# Side-chain chemistry at a nanobody interface with a DUF4313 protein

A surface that mixes β-strand backbone, aromatic rings and charges of both signs poses a difficult problem, because a binder must cover the nonpolar parts without leaving polar groups buried and unpaired. The target here, a DUF4313 domain-containing protein from Bacteroidales, presented such a surface to a 125-residue nanobody.

Target sequence: MTGMHEKYSWEGIKFEIVFEDSQGNPLDAENMVFRFIYRDEAGQSCIISQNGDERINCVFRDGKLIGIFEPNTFRRGILTVERRFCREDPDFEKGYCPYGRQEATNIKII

Starting nanobody: QVQLQESGGGLVQAGGSLRLSCAASGRSVNDFVMGWFRKAPGKEREFVAAIQRGGDTTYYADSVKGRFAFSRDNAKNTVYLQMNSLKPEDTAVYYCVAIEAKSSGPNRERIREYWGQGTQVTVSS

Structure prediction before any mutation:
Amino acid sequence: MTGMHEKYSWEGIKFEIVFEDSQGNPLDAENMVFRFIYRDEAGQSCIISQNGDERINCVFRDGKLIGIFEPNTFRRGILTVERRFCREDPDFEKGYCPYGRQEATNIKII
Amino acid sequence: QVQLQESGGGLVQAGGSLRLSCAASGRSVNDFVMGWFRKAPGKEREFVAAIQRGGDTTYYADSVKGRFAFSRDNAKNTVYLQMNSLKPEDTAVYYCVAIEAKSSGPNRERIREYWGQGTQVTVSS
């Protein structure tokens, strides 16, 4: 009821990824560096990331950054996400800085 | 809404120390990934340090590891960057950043960045 969006496991899922300044104005997402790691309750996981021209499971289209999960990427349950930003941390393979722990999204796989 | 104010910059001789502060108002620093970035003339803005949202794990750029220490004081709603063994190449404007992310609205991930105005650090040889 409070914003949970249910998706069947066989649906494709698209969502916009928006970066904003302190006033809520959109920033140019095309050059943002990030890695988001999504997990369901059945042990499936999927990465959405951008680093320069390299994009994994996302596209930049019509001025918008769109995350995409192919059908059957997840099996069931509330998706959680671990978000990582920035680069140039040589202690990590791609230099991403963790945002924090896994957090629930508003997407549930049914 | 969170507003960030950096302080503690200045002129220091090589080998010296400075402690930068970033005081937040409006919301708790513990609700964000807090970070420090720096911009030197002729160079791209670069990551310096970050602290985990709601935790104590810190991350550092290789160029400052072992010399800089990031900390958070929740009671004062302030984060600090202790900079030791300073080198001329550390000369830059240092920016405090708060990053907030959450799933919001239908089909939307929102990442909001709050930046301070910066504080100048100059390290003379």

All structures and binding outcomes described here came from computation, not experiment. Each step applied mutations to the best design so far, called the parent. Residues are numbered sequentially along each chain, not by an antibody scheme.

## CDR3 along the target's strands

Step 1 was R112K, in CDR3, where the arginine lay against target Glu20, Asp21 and Ser22 and formed a salt bridge with Glu20. By prediction, it probably made no difference to binding, and the parent was kept. Lysine only grazed Glu20, but binder Arg110 and Arg108 gained salt bridges to target Glu20 and Glu16, respectively, which may have compensated.

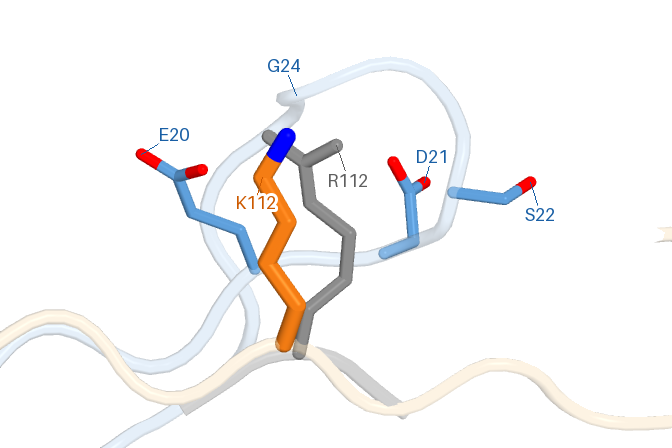
R112K beside target Glu20, Asp21 and Ser22, with the old side chain gray, the new one orange and target residues blue. Dashes in these pictures mark polar contacts in a single prediction; a bond that most other predictions lack is treated as absent in the text.

Step 2 combined A101D+N107D in CDR3. Ala101 touched target Arg83, Phe85 and Tyr99, while Asn107 touched target Phe15 and paired backbones with Glu16. The combination seemed to hurt predicted binding and was dropped. No reliable bound arrangement emerged. Placing carboxylates against aromatic rings may have been costly, although neither mutation was tested alone.

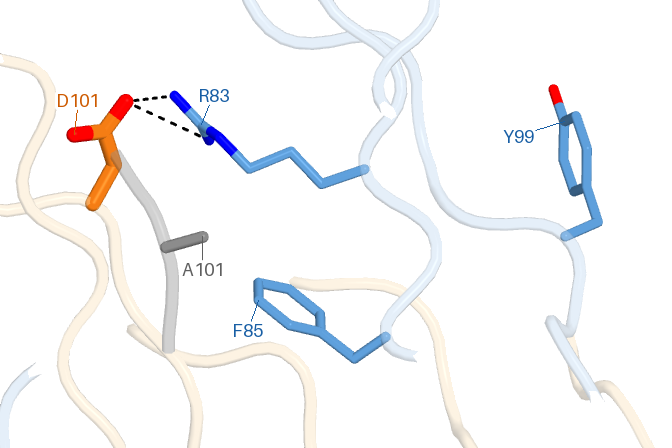
A101D with target Arg83, Phe85 and Tyr99.

## CDR2 and the target loop around Tyr99

Step 3, R53K, changed a CDR2 arginine that rested on target Tyr99 and formed a salt bridge with Glu103. With this mutation, the nanobody was predicted to be a tighter partner, and it became the parent. Lysine kept the salt bridge and added a backbone hydrogen bond to Tyr99. Binder Gln52 and Gly54 now reached target Arg101, although binder Ala101 lost contacts. The smaller cationic group may have let CDR2 settle closer.

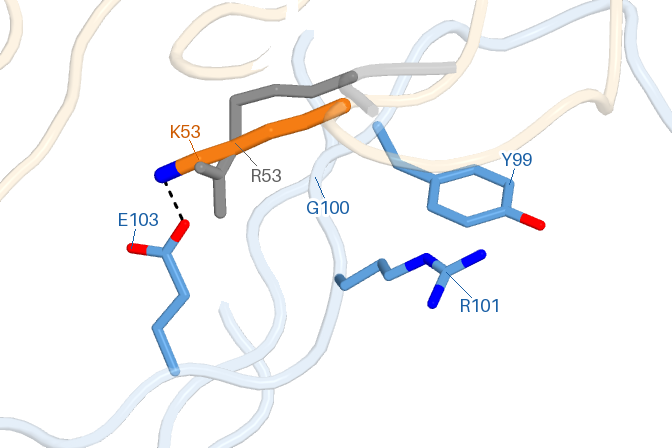
R53K with target Tyr99, Gly100, Arg101 and Glu103.

Step 4 introduced Q52E at the neighbouring glutamine, which leaned on target Arg101. According to the prediction, it probably impaired binding, so glutamine stayed. Glutamate made only marginal contact with target Tyr99 and Arg101. With no salt bridge formed, its charge may have lost hydration without return.

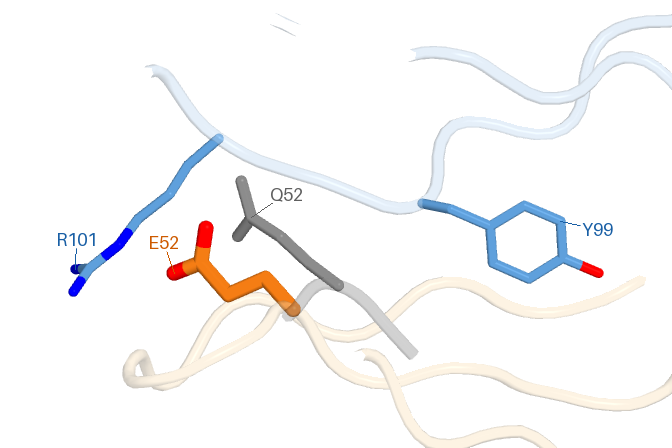
Q52E with target Tyr99 and Arg101.

## The length of CDR3 and the CDR2 flank

Step 5, G105I, replaced a CDR3 glycine that brushed target Met1, His5 and Asn106. It seemed binding-neutral in the model and was not retained. Isoleucine only skimmed Asn106. Binder Ser103 gained a hydrogen bond to target Arg83, perhaps offsetting the aromatic contacts lost by binder Ile99 and Asn107.

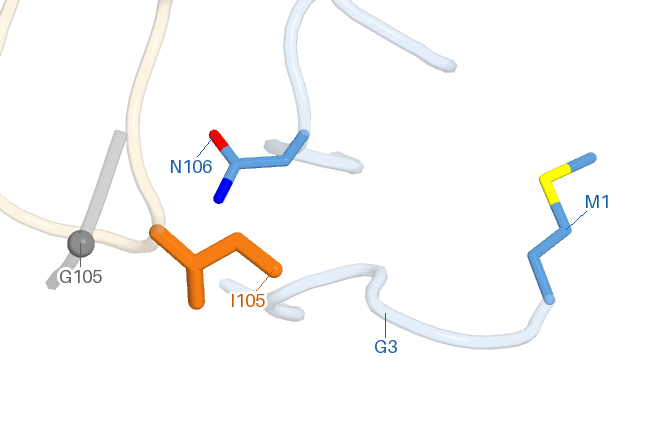
G105I with target Met1, Gly3 and Asn106.

Step 6 made I99P+K102D early in CDR3, where Ile99 lay against target Phe85 and Lys102 scarcely reached target Arg83. So modified, the nanobody was predicted to be a far looser partner and was discarded. Its position on the target was uncertain. Proline, which lacks a backbone NH, may have distorted the loop's base, but the charge reversal could also have contributed.

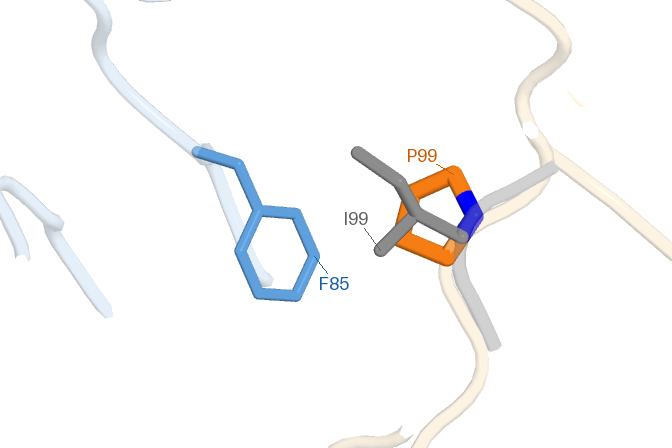
I99P with target Phe85.

Step 7 was A50Y+S104W. Ala50 in CDR2 had no persistent target contact, and Ser104 in CDR3 lightly touched target Met1. The pair probably impaired binding, as modelled, and was set aside. No dependable complex was available to explain this, though either large ring might have crowded its surroundings.

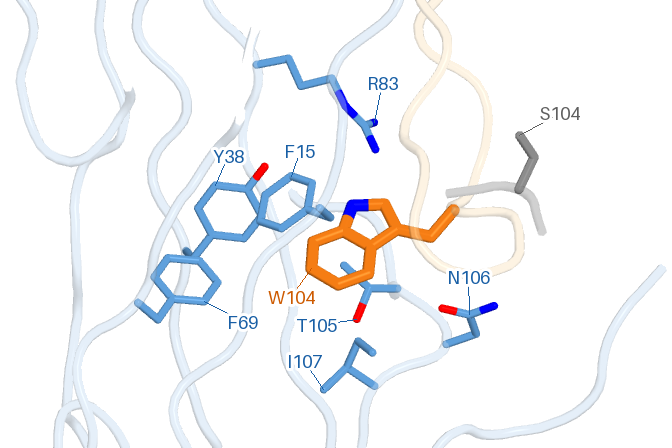
S104W with target residues including Phe15, Tyr38, Arg83 and Asn106.

Step 8 joined G54I+R110L. The backbone of Gly54 in CDR2 hydrogen-bonded to target Arg101, and Arg110 in CDR3 lay against target Glu20. Predicted binding appeared to suffer, and the parent stood. The binding geometry was unresolved. Loss of glycine's backbone freedom and loss of a cation near an acid were both plausible causes.

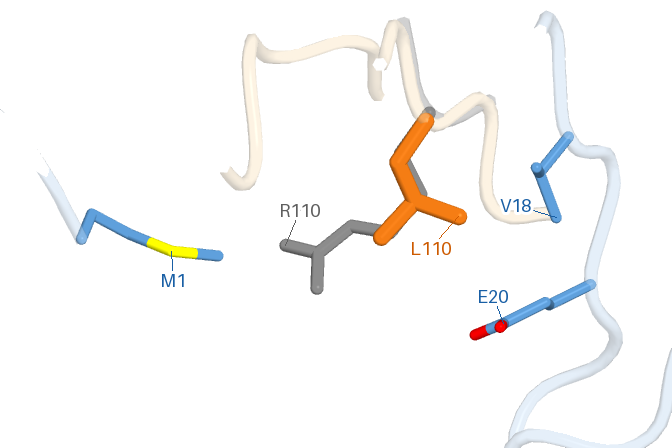
R110L with target Met1, Val18 and Glu20.

Step 9, R110I+E113D, altered the same arginine beside target Glu20, together with CDR3 Glu113, whose backbone paired with target Glu20 and Ser22. With both in place, the target was expected to find the nanobody a looser partner, and neither was kept. Those contacts survived, and Asp113 even added a salt bridge to target Arg87, so the contacts did not explain the decline.

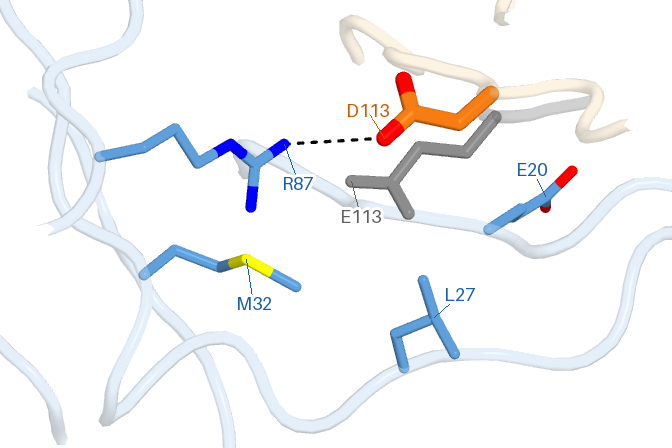
E113D with target Glu20, Leu27, Met32 and Arg87.

Step 10 was G54R+R108Y, at the CDR2 glycine bonded to target Arg101 and a CDR3 arginine resting on target Val18. The prediction indicated that it probably impaired binding severely, and it was rejected. The nanobody could not be placed with confidence. As in step 8, Gly54 had been replaced, which suggested a need for glycine there without isolating it.

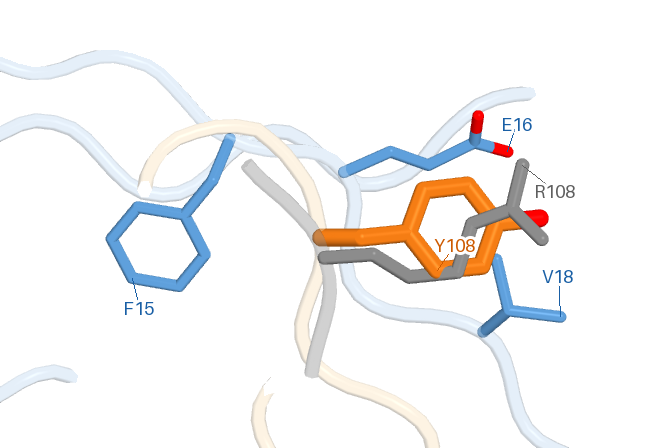
R108Y with target Phe15, Glu16 and Val18.

## The CDR3 turn and the polar margins

Step 11 introduced S104E at the CDR3 serine that grazed target Met1. It seemed to help predicted binding and joined R53K in the parent. Glutamate itself only brushed target Asn106. However, binder Ser103 gained a hydrogen bond to target Arg83 and binder Glu113 reached target Leu27, while binder Asn107 left target Phe15. The benefit may therefore have been indirect, through loop positioning.

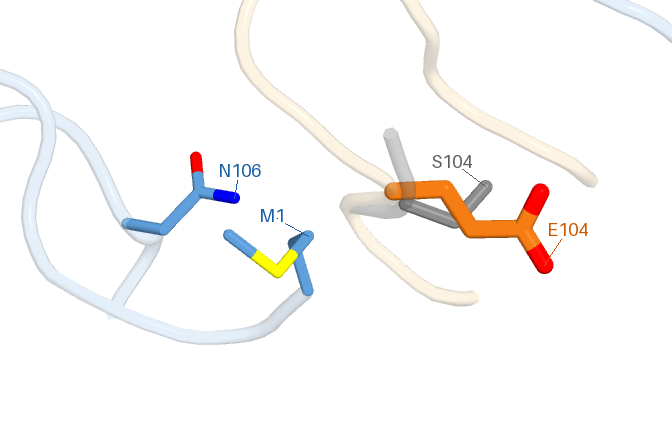
S104E with target Met1 and Asn106.

Step 12, K53M+S103N, replaced the CDR2 lysine salt-bridged to target Glu103 and the CDR3 serine hydrogen-bonded to target Arg83. A nanobody carrying both was predicted to be a looser partner and was not pursued. Methionine lay along target Gly100, Arg101 and Glu103, and asparagine against Thr105 and Asn106. Simple packing apparently did not repay the lost polar bonds, though the two effects could not be separated.

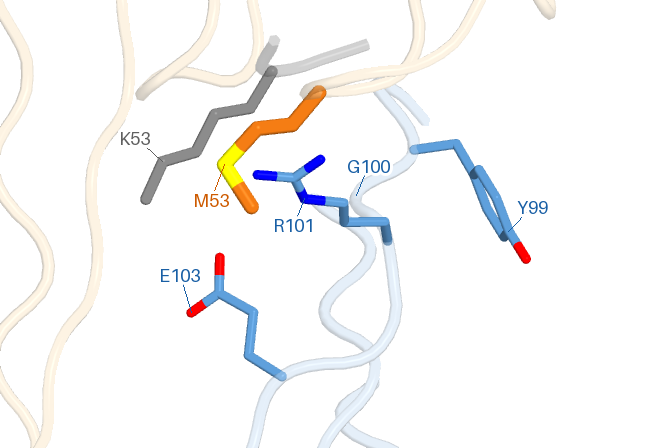
K53M with target Tyr99, Gly100, Arg101 and Glu103.

Step 13 made R112I at the CDR3 arginine that spanned target Glu20, Asp21 and Ser22. On the computed evidence it probably impaired binding, and arginine was retained. Isoleucine hardly reached those residues and could form no salt bridge. Since lysine had been tolerated with similarly sparse contact, positive charge near this acidic stretch was likely what mattered.

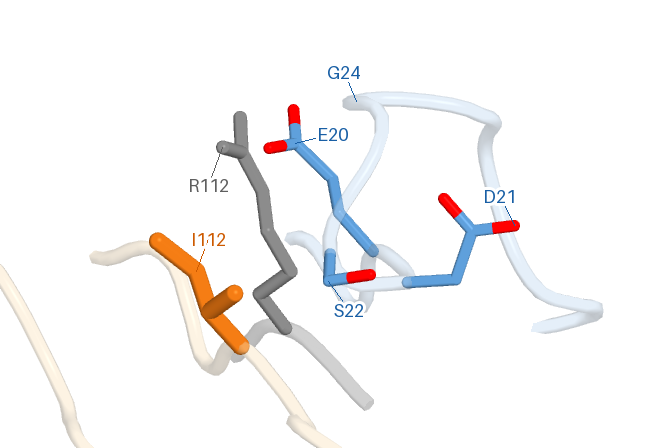
R112I with target Glu20, Asp21 and Ser22.

Step 14 combined Y59D+G105A. Tyr59 in CDR2 rested on target Pro98, and Gly105 in CDR3 skimmed target His5 and Asn106. The pair seemed to hurt modelled binding and was dropped. Aspartate still touched Pro98, alanine settled against His5, and binder Asn107 regained target Phe15. An acid may have suited the proline less than a ring did, but this step could not apportion the loss.

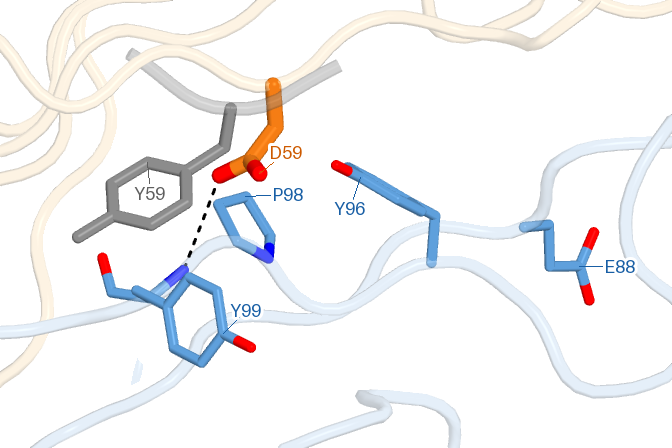
Y59D with target Glu88, Tyr96, Pro98 and Tyr99.

Step 15 applied G105A alone, at the same glycine near target His5 and Asn106. With alanine there, the nanobody was again predicted to be a looser partner, so glycine stayed. Alanine contacted His5, while binder Pro106 lost its own contact with that histidine and binder Gln1 lost a hydrogen bond to target Ser22. Bulk alone was an unlikely cause, because the larger isoleucine had been neutral in an earlier parent. Displacement of Pro106, seen in this step but not with isoleucine, was also an incomplete explanation, since it had not occurred in step 14.

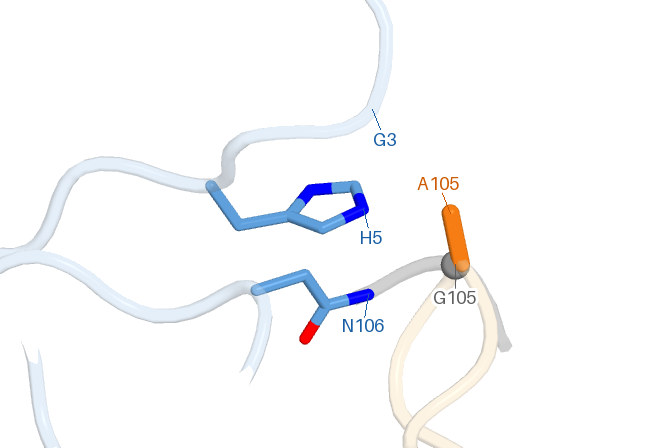
G105A with target Gly3, His5 and Asn106.

## The target's aromatic surfaces

Step 16 was V33A+E113Y. Val33 in CDR1 touched target Tyr99, while Glu113 in CDR3 paired backbones with target Glu20 and Ser22 and touched Leu27. By prediction, the combination probably improved binding, and it became the parent. Tyr113 kept the backbone bonds and lay against target Phe19. Ala33 still touched Tyr99, with which binder Lys53 and Ala101 renewed contact. Aromatic packing, extra room around Tyr99, or both could have been responsible.

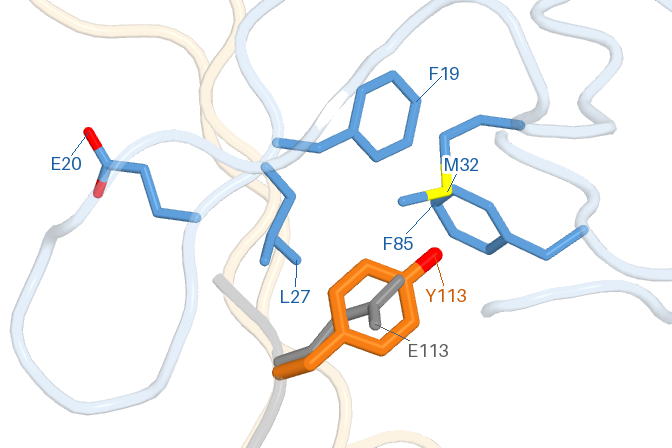
E113Y with target Phe19, Glu20, Leu27, Met32 and Phe85.

Step 17, I111Q, changed a CDR3 isoleucine that sat among target Phe19, Phe36 and Phe85 and paired backbones with Val18 and Glu20. It appeared to weaken predicted binding and was not kept. Glutamine preserved all these contacts, so the likely penalty was chemical, from an amide held among rings that offered no good hydrogen-bonding partner.

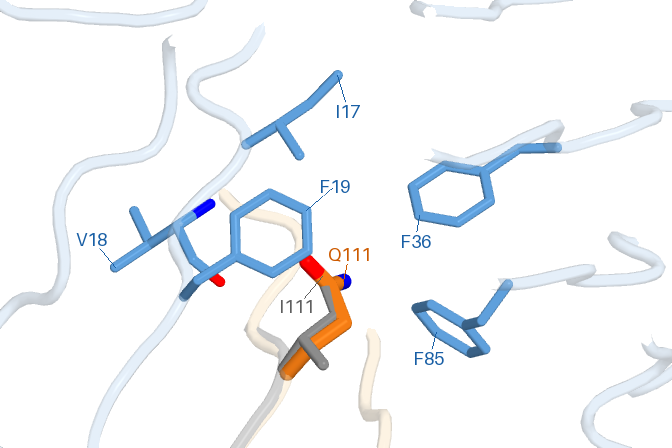
I111Q with target Val18, Phe19, Phe36 and Phe85.

Step 18 made A101I+E104S in CDR3. Ala101 touched target Arg83 and Tyr99, with a backbone hydrogen bond to the latter, and Glu104 brushed target Asn106. Given both mutations, the nanobody was expected to be a looser partner, and the parent stood. Isoleucine added contact with target Phe85 but lost the bond to Tyr99. Serine bonded to Arg83, while binder Ser103, Gly105 and Asn107 lost contacts. The loop may have shifted, but because the favourable S104E had been reversed, isoleucine could not be singled out.

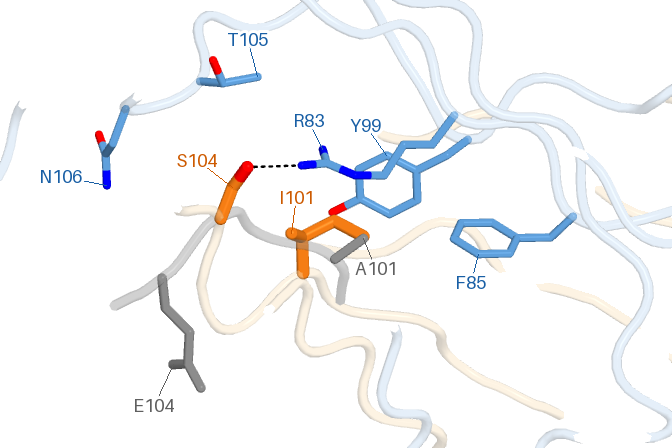
A101I+E104S with target Arg83, Phe85, Tyr99, Thr105 and Asn106.

## The interface as a whole

The best design arose at step 16 and carried V33A+R53K+S104E+E113Y. It was predicted to bind far better than the starting nanobody, with a confidently modelled interface.

Final nanobody: QVQLQESGGGLVQAGGSLRLSCAASGRSVNDFAMGWFRKAPGKEREFVAAIQKGGDTTYYADSVKGRFAFSRDNAKNTVYLQMNSLKPEDTAVYYCVAIEAKSEGPNRERIRYYWGQGTQVTVSS

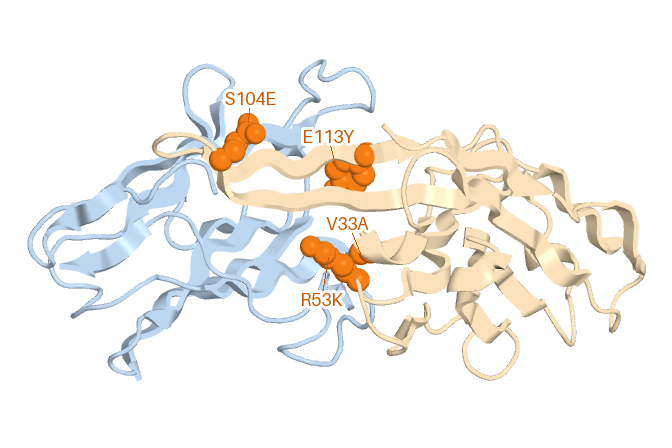
The final complex, with the target pale blue, the binder pale orange and side chains that differ from the start as orange spheres.

The predictions favoured a binder whose CDR3 ran as a strand along target residues 16 to 22, pairing backbones through positions 107, 109, 111 and 113. On that strand they favoured a hydrophobic side chain at 111 among the target's phenylalanines and a cation at 112 near its acids. Tyrosine at 113 was favoured together with a small residue at CDR1 position 33. Binder Glu109, never mutated, bonded to target Tyr38 and Arg83. In CDR2, lysine at 53 was preferred opposite target Glu103, with neutral glutamine at 52. In the CDR3 turn, glutamate at 104 helped despite little direct contact, and neither replacement bettered Gly105.

The predictions disfavoured an acid at binder position 52, alanine at 105, a polar amide at 111 and loss of the charge at 112. Evidence from paired mutations, and thus less certain, also argued against replacing Gly54 or Arg110, and against proline at 99, aspartate at 101 or 107, and large rings at 50 or 104. An added contact, even a salt bridge, did not by itself ensure better predicted binding.